Designing a nanobody against a transcriptional repressor

The target is a transcriptional repressor from Actinomycetota, or possibly one domain of it: MTASGRRPTRQQAAVVAYLGETGDFVSAQELHARMRAAGNSIGLATVYRSLAALATEGALDVLRTDDGEAVYRQCSTDHHHHLVCRTCGRTVEVAGPTVETWAERVAGEHGFRDVRHTVEIVGTCATC

The starting nanobody, numbered sequentially along its chain, is: EVQLVESGGGLVQAGGSLRLSCVASGIIASDNPMAWYRQPPGNERDWVATIIGEKLEYADSVKGRFTVSRDNAKNTLYLQMNSLEPEDTATYYCWDMKRDIWGQGTLVTVSS

Backbone model:
Amino acid sequence: MTASGRRPTRQQAAVVAYLGETGDFVSAQELHARMRAAGNSIGLATVYRSLAALATEGALDVLRTDDGEAVYRQCSTDHHHHLVCRTCGRTVEVAGPTVETWAERVAGEHGFRDVRHTVEIVGTCATC
Amino acid sequence: EVQLVESGGGLVQAGGSLRLSCVASGIIASDNPMAWYRQPPGNERDWVATIIGEKLEYADSVKGRFTVSRDNAKNTLYLQMNSLEPEDTATYYCWDMKRDIWGQGTLVTVSS
């Protein structure tokens, strides 16, 4: 597993590039199919490993479908914040301009530019 | 929610064999991608083997010595480890790749 904070490999960089083309959440199998259709000979196991490594490093947004499958999206400059039920996986997109202002200020105080963030709030929904 | 529990670890002499098991608490489809990883003491977690459907892949360091298999009726993933070397000492983890969930690991110690 290269998920331990190592610099992204060439294959990991390719995975990120293909994820960035749509901005949608996609499964590893769908991403693999897209990469194969575009002529990349990457194996499915390698796509899974690359996505897991990138997600561990915080480079990807990750959600779980109702069936428990992980789906991935490249972290973007779009402000995507999620409220997620730990019991059933129900996910609600939320807006948080105060969080965005705070994130920008903190990044600026530490000399960071071109920052990205995501906020995921995990709880239990009303029907659970 | 699927949970994974590894077992079968222990102390073994170099040249010996162990069989690790990873039991899932829920039904896992027969084509669900699964893997074994290991974390040697003080080191990062390394890939060992992957099984996707009938396709098997192994890290070069274990090829020919380790065999991954699954028993779908028992929701169990196995790792047969033969010709063990002290360098195989690690905590071994199973990974449900589709759900991105891990077991808590089982310690294997290979003495020289």
């Amino acid at each position: 597993m290269t998920a331990s904070g190592r610099r992204p490999t060439r294959q990991q960089a390719a995975v990120v590039a293909y994820l960035g083309e749509t901005g949608d959440f996609v499964s590893a199998q769908e991403l693999h199919a897209r990469m194969r259709a575009a002529g990349n000979s990457i194996g499915l196991a390698t796509v899974y490993r690359s996505l897991a490594a990138l997600a561990t490093e915080g480079a990807l947004d990750v959600l779980r479908t109702d069936d428990g499958e992980a789906v991935y999206r490249q972290c973007s400059t779009d402000h995507h914040h999620h409220l997620v039920c730990r019991t059933c996986g129900r996910t609600v997109e939320v807006a948080g301009p105060t969080v965005e202002t705070w994130a920008e200020r903190v990044a600026g105080e530490h000399g960071f530019r071109d920052v990205r963030h995501t906020v995921e709030i995990v709880g239990t929904c009303a029907t659970c | 929610e699927v949970q994974l529990v590894e077992s079968g670890g222990g102390l073994v002499q170099a040249g010996g064999s162990l069989r690790l098991s990873c039991v899932a608490s829920g039904i896992i489809a027969s084509d669900n991608p699964m893997a074994w990883y290991r974390q040697p003491p003080g080191n990062e977690r390394d890939w060992v083997a992957t099984i996707i459907g009938e396709k098997l892949e192994y890290a070069d360091s274990v090829k020919g010595r380790f065999t991954v298999s699954r028993d779908n009726a028992k929701n169990t993933l196995y790792l047969q480890m033969n010709s063990l070397e002290p360098e195989d000492t690690a905590t071994y983890y199973c990974w449900d790749m589709k759900r991105d969930i891990w077991g808590q690991g089982t310690l294997v110690t290979v003495s020289s």

All structures and outcomes here are computed predictions, and none is a laboratory measurement.

What does R99Y do in the nanobody's CDR3 loop, where Arg99 lies against the target's Gly68 and makes a backbone hydrogen bond to its Arg64? Predicted affinity falls, and the starting design remains the running best. The variant cannot be placed reliably, so its contacts are unknown, but a rigid ring may fit poorly beside this target loop.

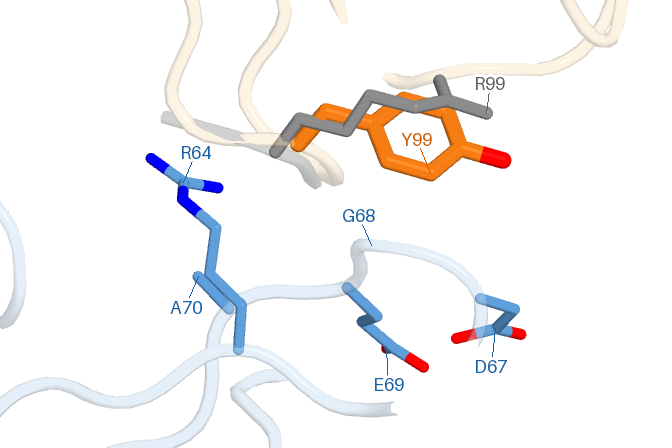
R99Y is shown with the old side chain in gray, the new one in orange, and target residues including Arg64 and Gly68 in blue. The close-ups each come from a single predicted structure, whose polar contacts are dashed; the discussion ignores those that don't recur across predictions.

How do W95A and M97L fare together, given that the binder's Trp95 touches target Arg49 and Ala52, and its Met97 touches target Tyr48? The pair underperforms in silico and is dropped. No dependable binding position emerges. Losing nonpolar surface against the target helix is a plausible cause, though neither substitution can be blamed alone.

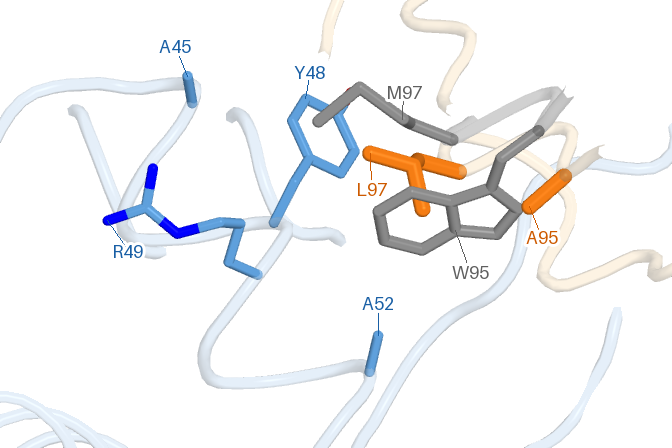
W95A and M97L appear with target Ala45, Tyr48, Arg49 and Ala52.

What about P33I with K98L? In CDR1, Pro33 rests on target Tyr48, while the binder's Lys98 lies against target Glu69 and shares a backbone-to-backbone hydrogen bond with Ala70. Computed binding goes down sharply, and neither substitution is kept. The complex is too uncertain to read, but the loss of either proline's rigidity or lysine's positive charge could matter.

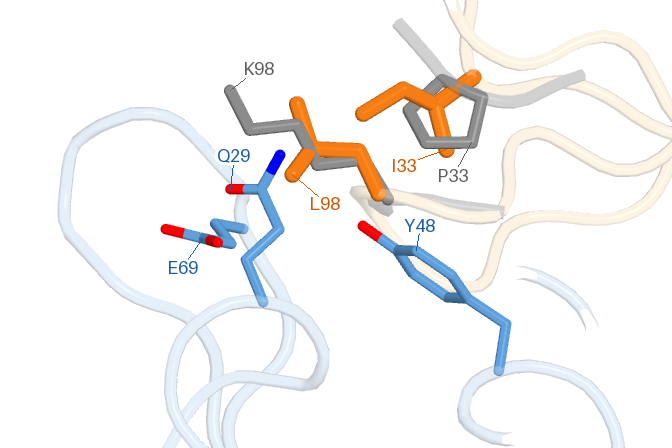
P33I and K98L are drawn with target Gln29, Tyr48 and Glu69.

What happens when W95F alone changes the tryptophan lying against target Arg49 and Ala52? Predicted affinity rises, and this variant becomes the running best. Phe95 keeps the contact with Ala52 but gives up the one with Arg49. A smaller aromatic ring may sit more comfortably against the helix while still covering alanine's methyl group.

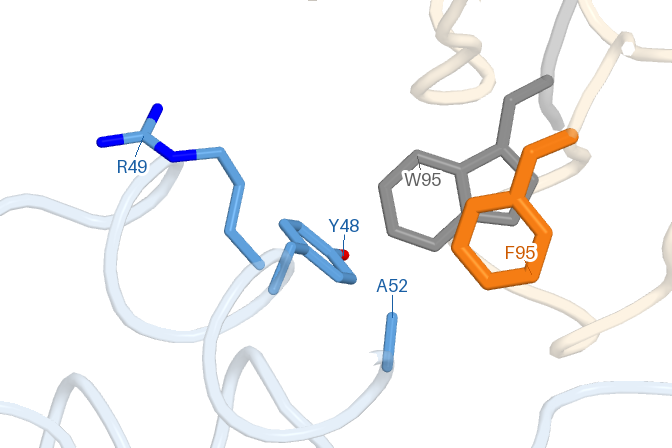
W95F is shown beside target Tyr48, Arg49 and Ala52.

With Phe95 in place, what comes of E57Q and I101G? The binder's Glu57, in CDR2, forms a salt bridge with target Arg49, and its Ile101, in CDR3, only grazes target Arg64. Predicted binding is greatly reduced, so both are discarded. No trustworthy arrangement is found. Neutral glutamine cannot form the salt bridge and glycine may loosen CDR3, so either could contribute.

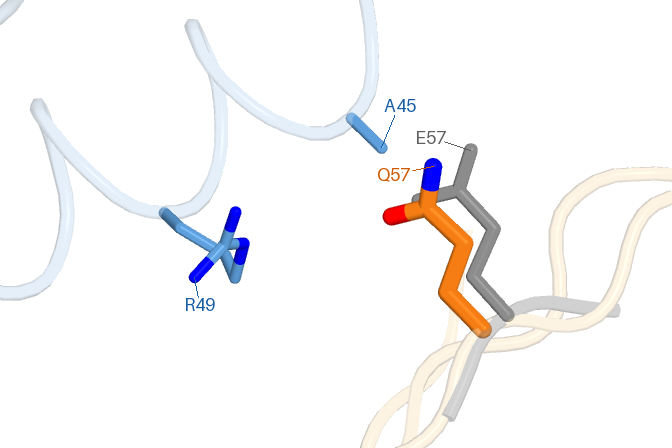
E57Q appears with target Ala45 and Arg49.

How does the running best respond to P33W, which replaces the proline resting on target Tyr48? The substitution is expected to hurt badly, and proline stays. The nanobody has no clear placement on the target. Tryptophan may be too bulky here, or CDR1 may depend on proline to hold its shape.

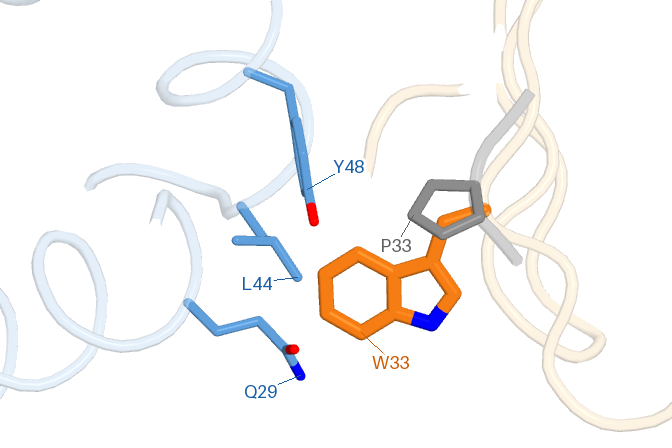
P33W is drawn with target Gln29, Leu44 and Tyr48.

What does R99Y do in the presence of Phe95, with Arg99 still touching target Gly68 and making its backbone hydrogen bond to Arg64? Predicted affinity falls steeply, and the running best stands. Again the complex is uncertain. A setback in both backgrounds suggests that tyrosine itself suits this position poorly.

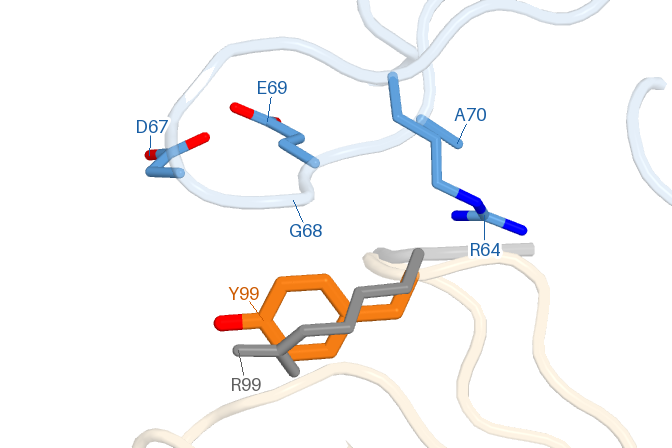
R99Y is shown with target Arg64 and the stretch from Asp67 to Ala70.

What is the effect of I101Y, at the isoleucine that just brushes target Arg64? Predicted binding is essentially unchanged, and Ile101 is retained. Tyr101 makes the same glancing contact, so the larger side chain probably finds little more of the target to engage.

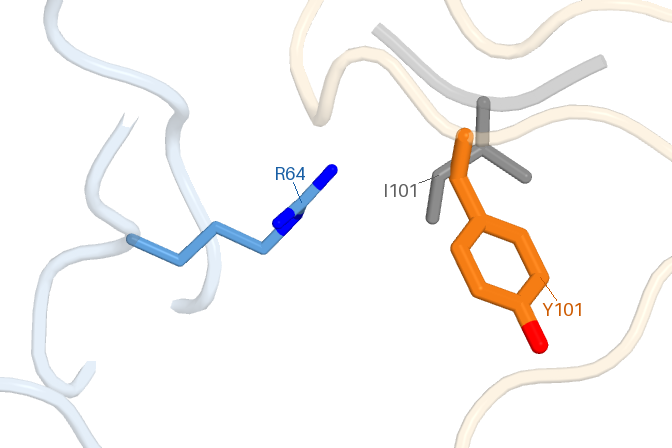
I101Y appears beside target Arg64.

How does K98R fare, replacing the lysine that lies on target Glu69 and pairs its backbone with that of Ala70? It outperforms the running best in silico and is carried forward with Phe95. Arg98 preserves both contacts and adds a salt bridge to Glu69. Arginine's longer reach and broad charged tip probably suit this acidic stretch of the target.

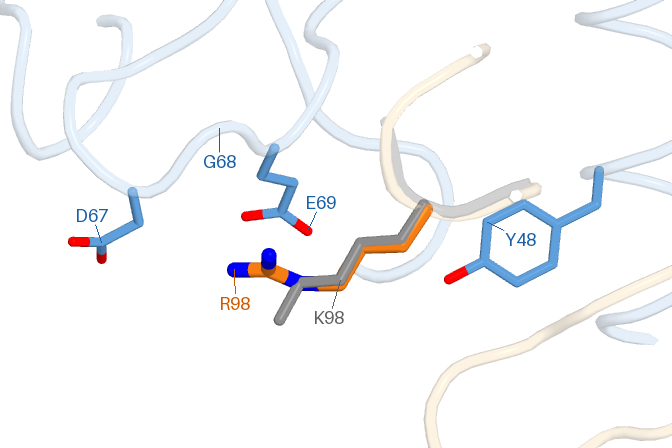
K98R is drawn with target Tyr48, Asp67, Gly68 and Glu69.

What follows from T50S and E57Y in CDR2, where Thr50 lightly touches target Ala45 and Arg49, and Glu57 forms the salt bridge with Arg49? Computed binding goes down a long way, and the pair is set aside. Its contacts cannot be read with confidence. Both trials that remove the charge of Glu57 fare badly, which points toward the salt bridge, although each includes a second substitution.

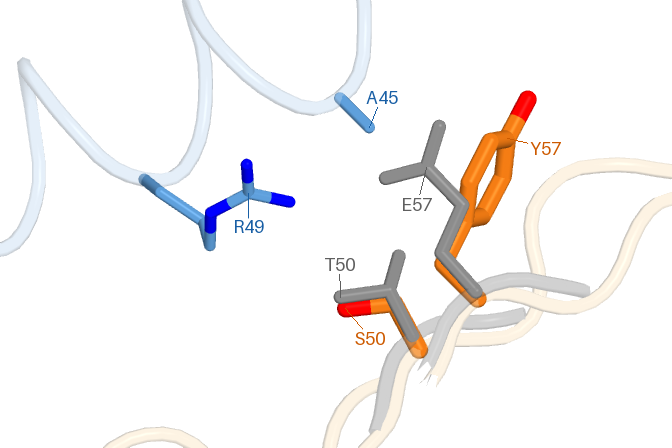
T50S and E57Y are laid onto the earlier design's pose, with target Ala45 and Arg49.

What if M97V is combined with R98S? The binder's Met97 sits against target Tyr48, and its Arg98 holds the salt bridge to target Glu69 and the backbone bond to Ala70. This variant underperforms severely in silico and is not kept. It has no reliable binding position. Valine may fall short of the tyrosine and serine carries no charge, but the two effects cannot be separated.

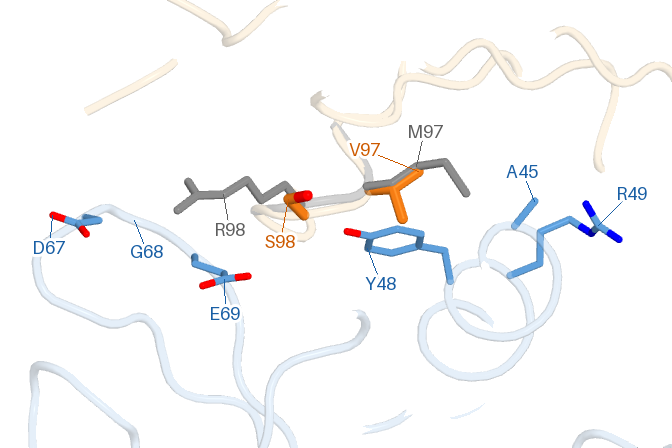
M97V and R98S are overlaid on the earlier design's pose, with target residues including Tyr48, Asp67 and Glu69.

How does P33T compare with the proline that meets target Tyr48? Predicted binding is reduced, so Pro33 remains. Thr33 still lies against Tyr48, and the binder's Arg99 picks up a contact with target Gly68 that the running best now lacks. These contacts do not explain the decline, though proline may help by stiffening CDR1.

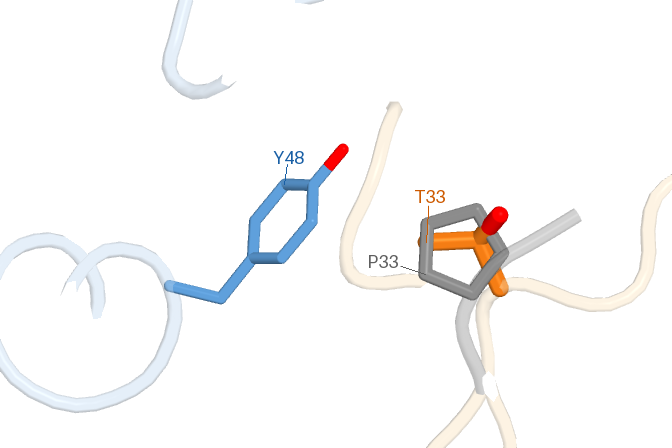
P33T is shown next to target Tyr48.

What do F95L and D100T do together in CDR3? Phe95 covers target Ala52, while the binder's Asp100 touches target Tyr72 and makes a backbone hydrogen bond to Arg64. Predicted affinity falls by a wide margin, and neither is adopted. Leu95 scarcely reaches Ala52, and a salt bridge between the binder's framework Glu44 and target Arg6 disappears. Thr100 keeps the backbone bond and trades packing against Tyr72 for a hydrogen bond to it, while binder Met97 and Arg99 gain contacts with target Arg49 and Gly68, respectively. The losses apparently outweigh the gains, though each substitution's share is unknown.

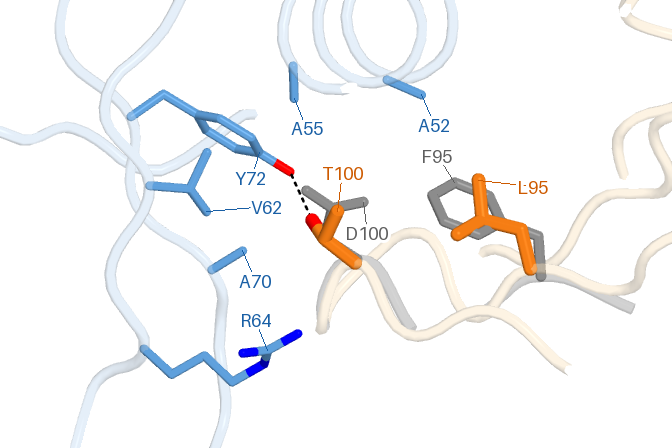
F95L and D100T appear with target residues including Ala52, Arg64 and Tyr72.

What comes of R99M with D100H, when both old residues make backbone hydrogen bonds to target Arg64 and Asp100 also touches target Tyr72? Computed binding goes up, and the pair joins Phe95 and Arg98 in the running best. Both backbone bonds survive. Met99 settles against target Gly68, while His100 lies against target Val62 and Tyr72 and hydrogen bonds to the latter. Flexible methionine may follow the target loop, and histidine's polar ring may suit the partly nonpolar strand surface, but the credit belongs to the pair.

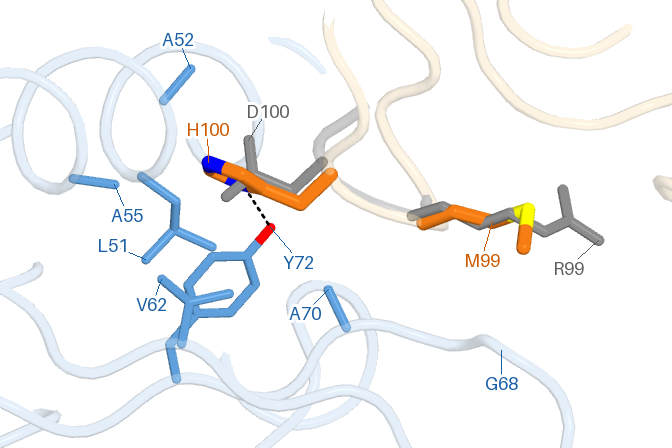
R99M and D100H are drawn with target residues including Val62, Gly68 and Tyr72.

What happens with H100F, at the histidine that touches target Val62 and Tyr72 and hydrogen bonds to Tyr72 and Arg64? The substitution is expected to hurt, so His100 stays. Phe100 retains the packing and the backbone bond to Arg64 and also reaches target Ala55, while binder Met97 gains a contact with target Arg49. However, phenylalanine lacks the hydrogen bond to Tyr72, which seems to be worth more here than the added nonpolar contact.

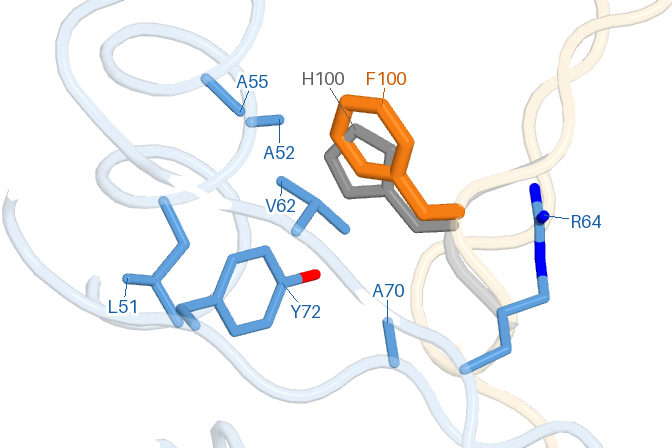
H100F is shown with target residues including Ala55, Val62, Arg64 and Tyr72.

What does A59F do at a CDR2 alanine that has no consistent contact with the target? Computed binding stays about level, and alanine is kept. Phe59 makes no lasting contact either, suggesting that this position lies outside the working interface.

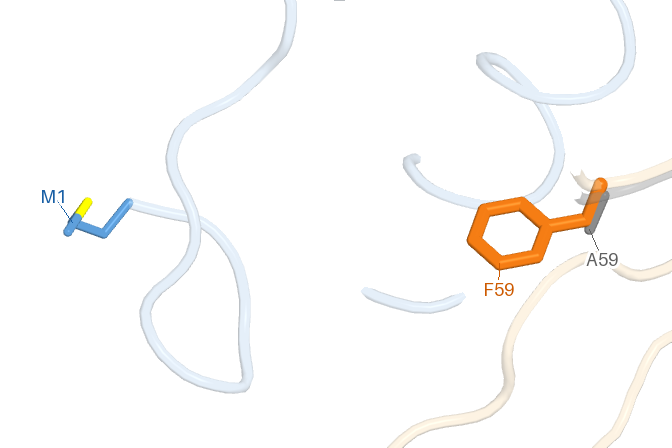
A59F appears with target Met1.

The overall best design carries W95F, K98R, R99M and D100H, and far outperforms the starting nanobody in silico, with a confidently predicted interface. Its sequence is: EVQLVESGGGLVQAGGSLRLSCVASGIIASDNPMAWYRQPPGNERDWVATIIGEKLEYADSVKGRFTVSRDNAKNTLYLQMNSLEPEDTATYYCFDMRMHIWGQGTLVTVSS

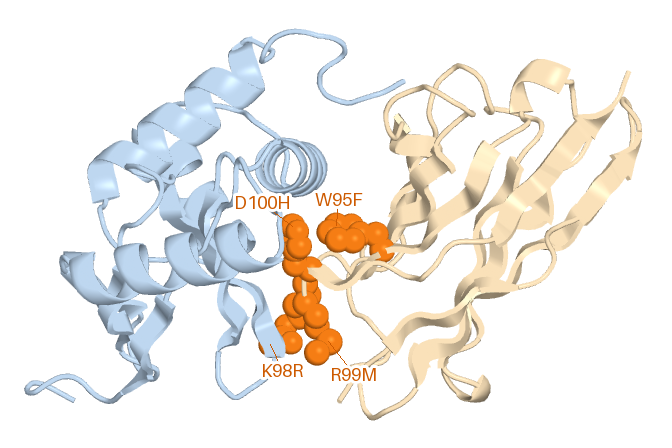
The whole final complex shows the target in pale blue, the binder in pale orange, and the side chains that differ from the start as orange spheres.

The predictions favor a binder that engages both the target helix around Tyr48 and the strands and loop from Val62 to Tyr72. At the helix, they favor phenylalanine at binder position 95 over target Ala52, and proline at 33 against target Tyr48. The binder's Met97 on Tyr48 and its acidic Glu57 opposite Arg49 also look worth keeping, although neither is changed alone. Binder Trp47 and Ile52 add packing along this helix, and its Asp46 touches target Thr2, but their importance is untested.

Along the strands and loop, the predictions favor backbone hydrogen bonds from binder positions 98 to 100 to target Ala70 and Arg64. Position 98 does best with arginine facing the target's acidic residues: in the final complex it forms its salt bridge with Asp67 while lying against Glu69. Flexible methionine at 99 is favored together with histidine at 100, whose ring both packs and hydrogen bonds. The predictions argue against tyrosine at 99, tryptophan or threonine at 33, and phenylalanine at 100. With less certainty, because the substitutions come in pairs, they also discourage removing the ring at 95 or the charges at 57 and 98. Larger aromatic side chains at the outlying positions 59 and 101 bring no predicted gain.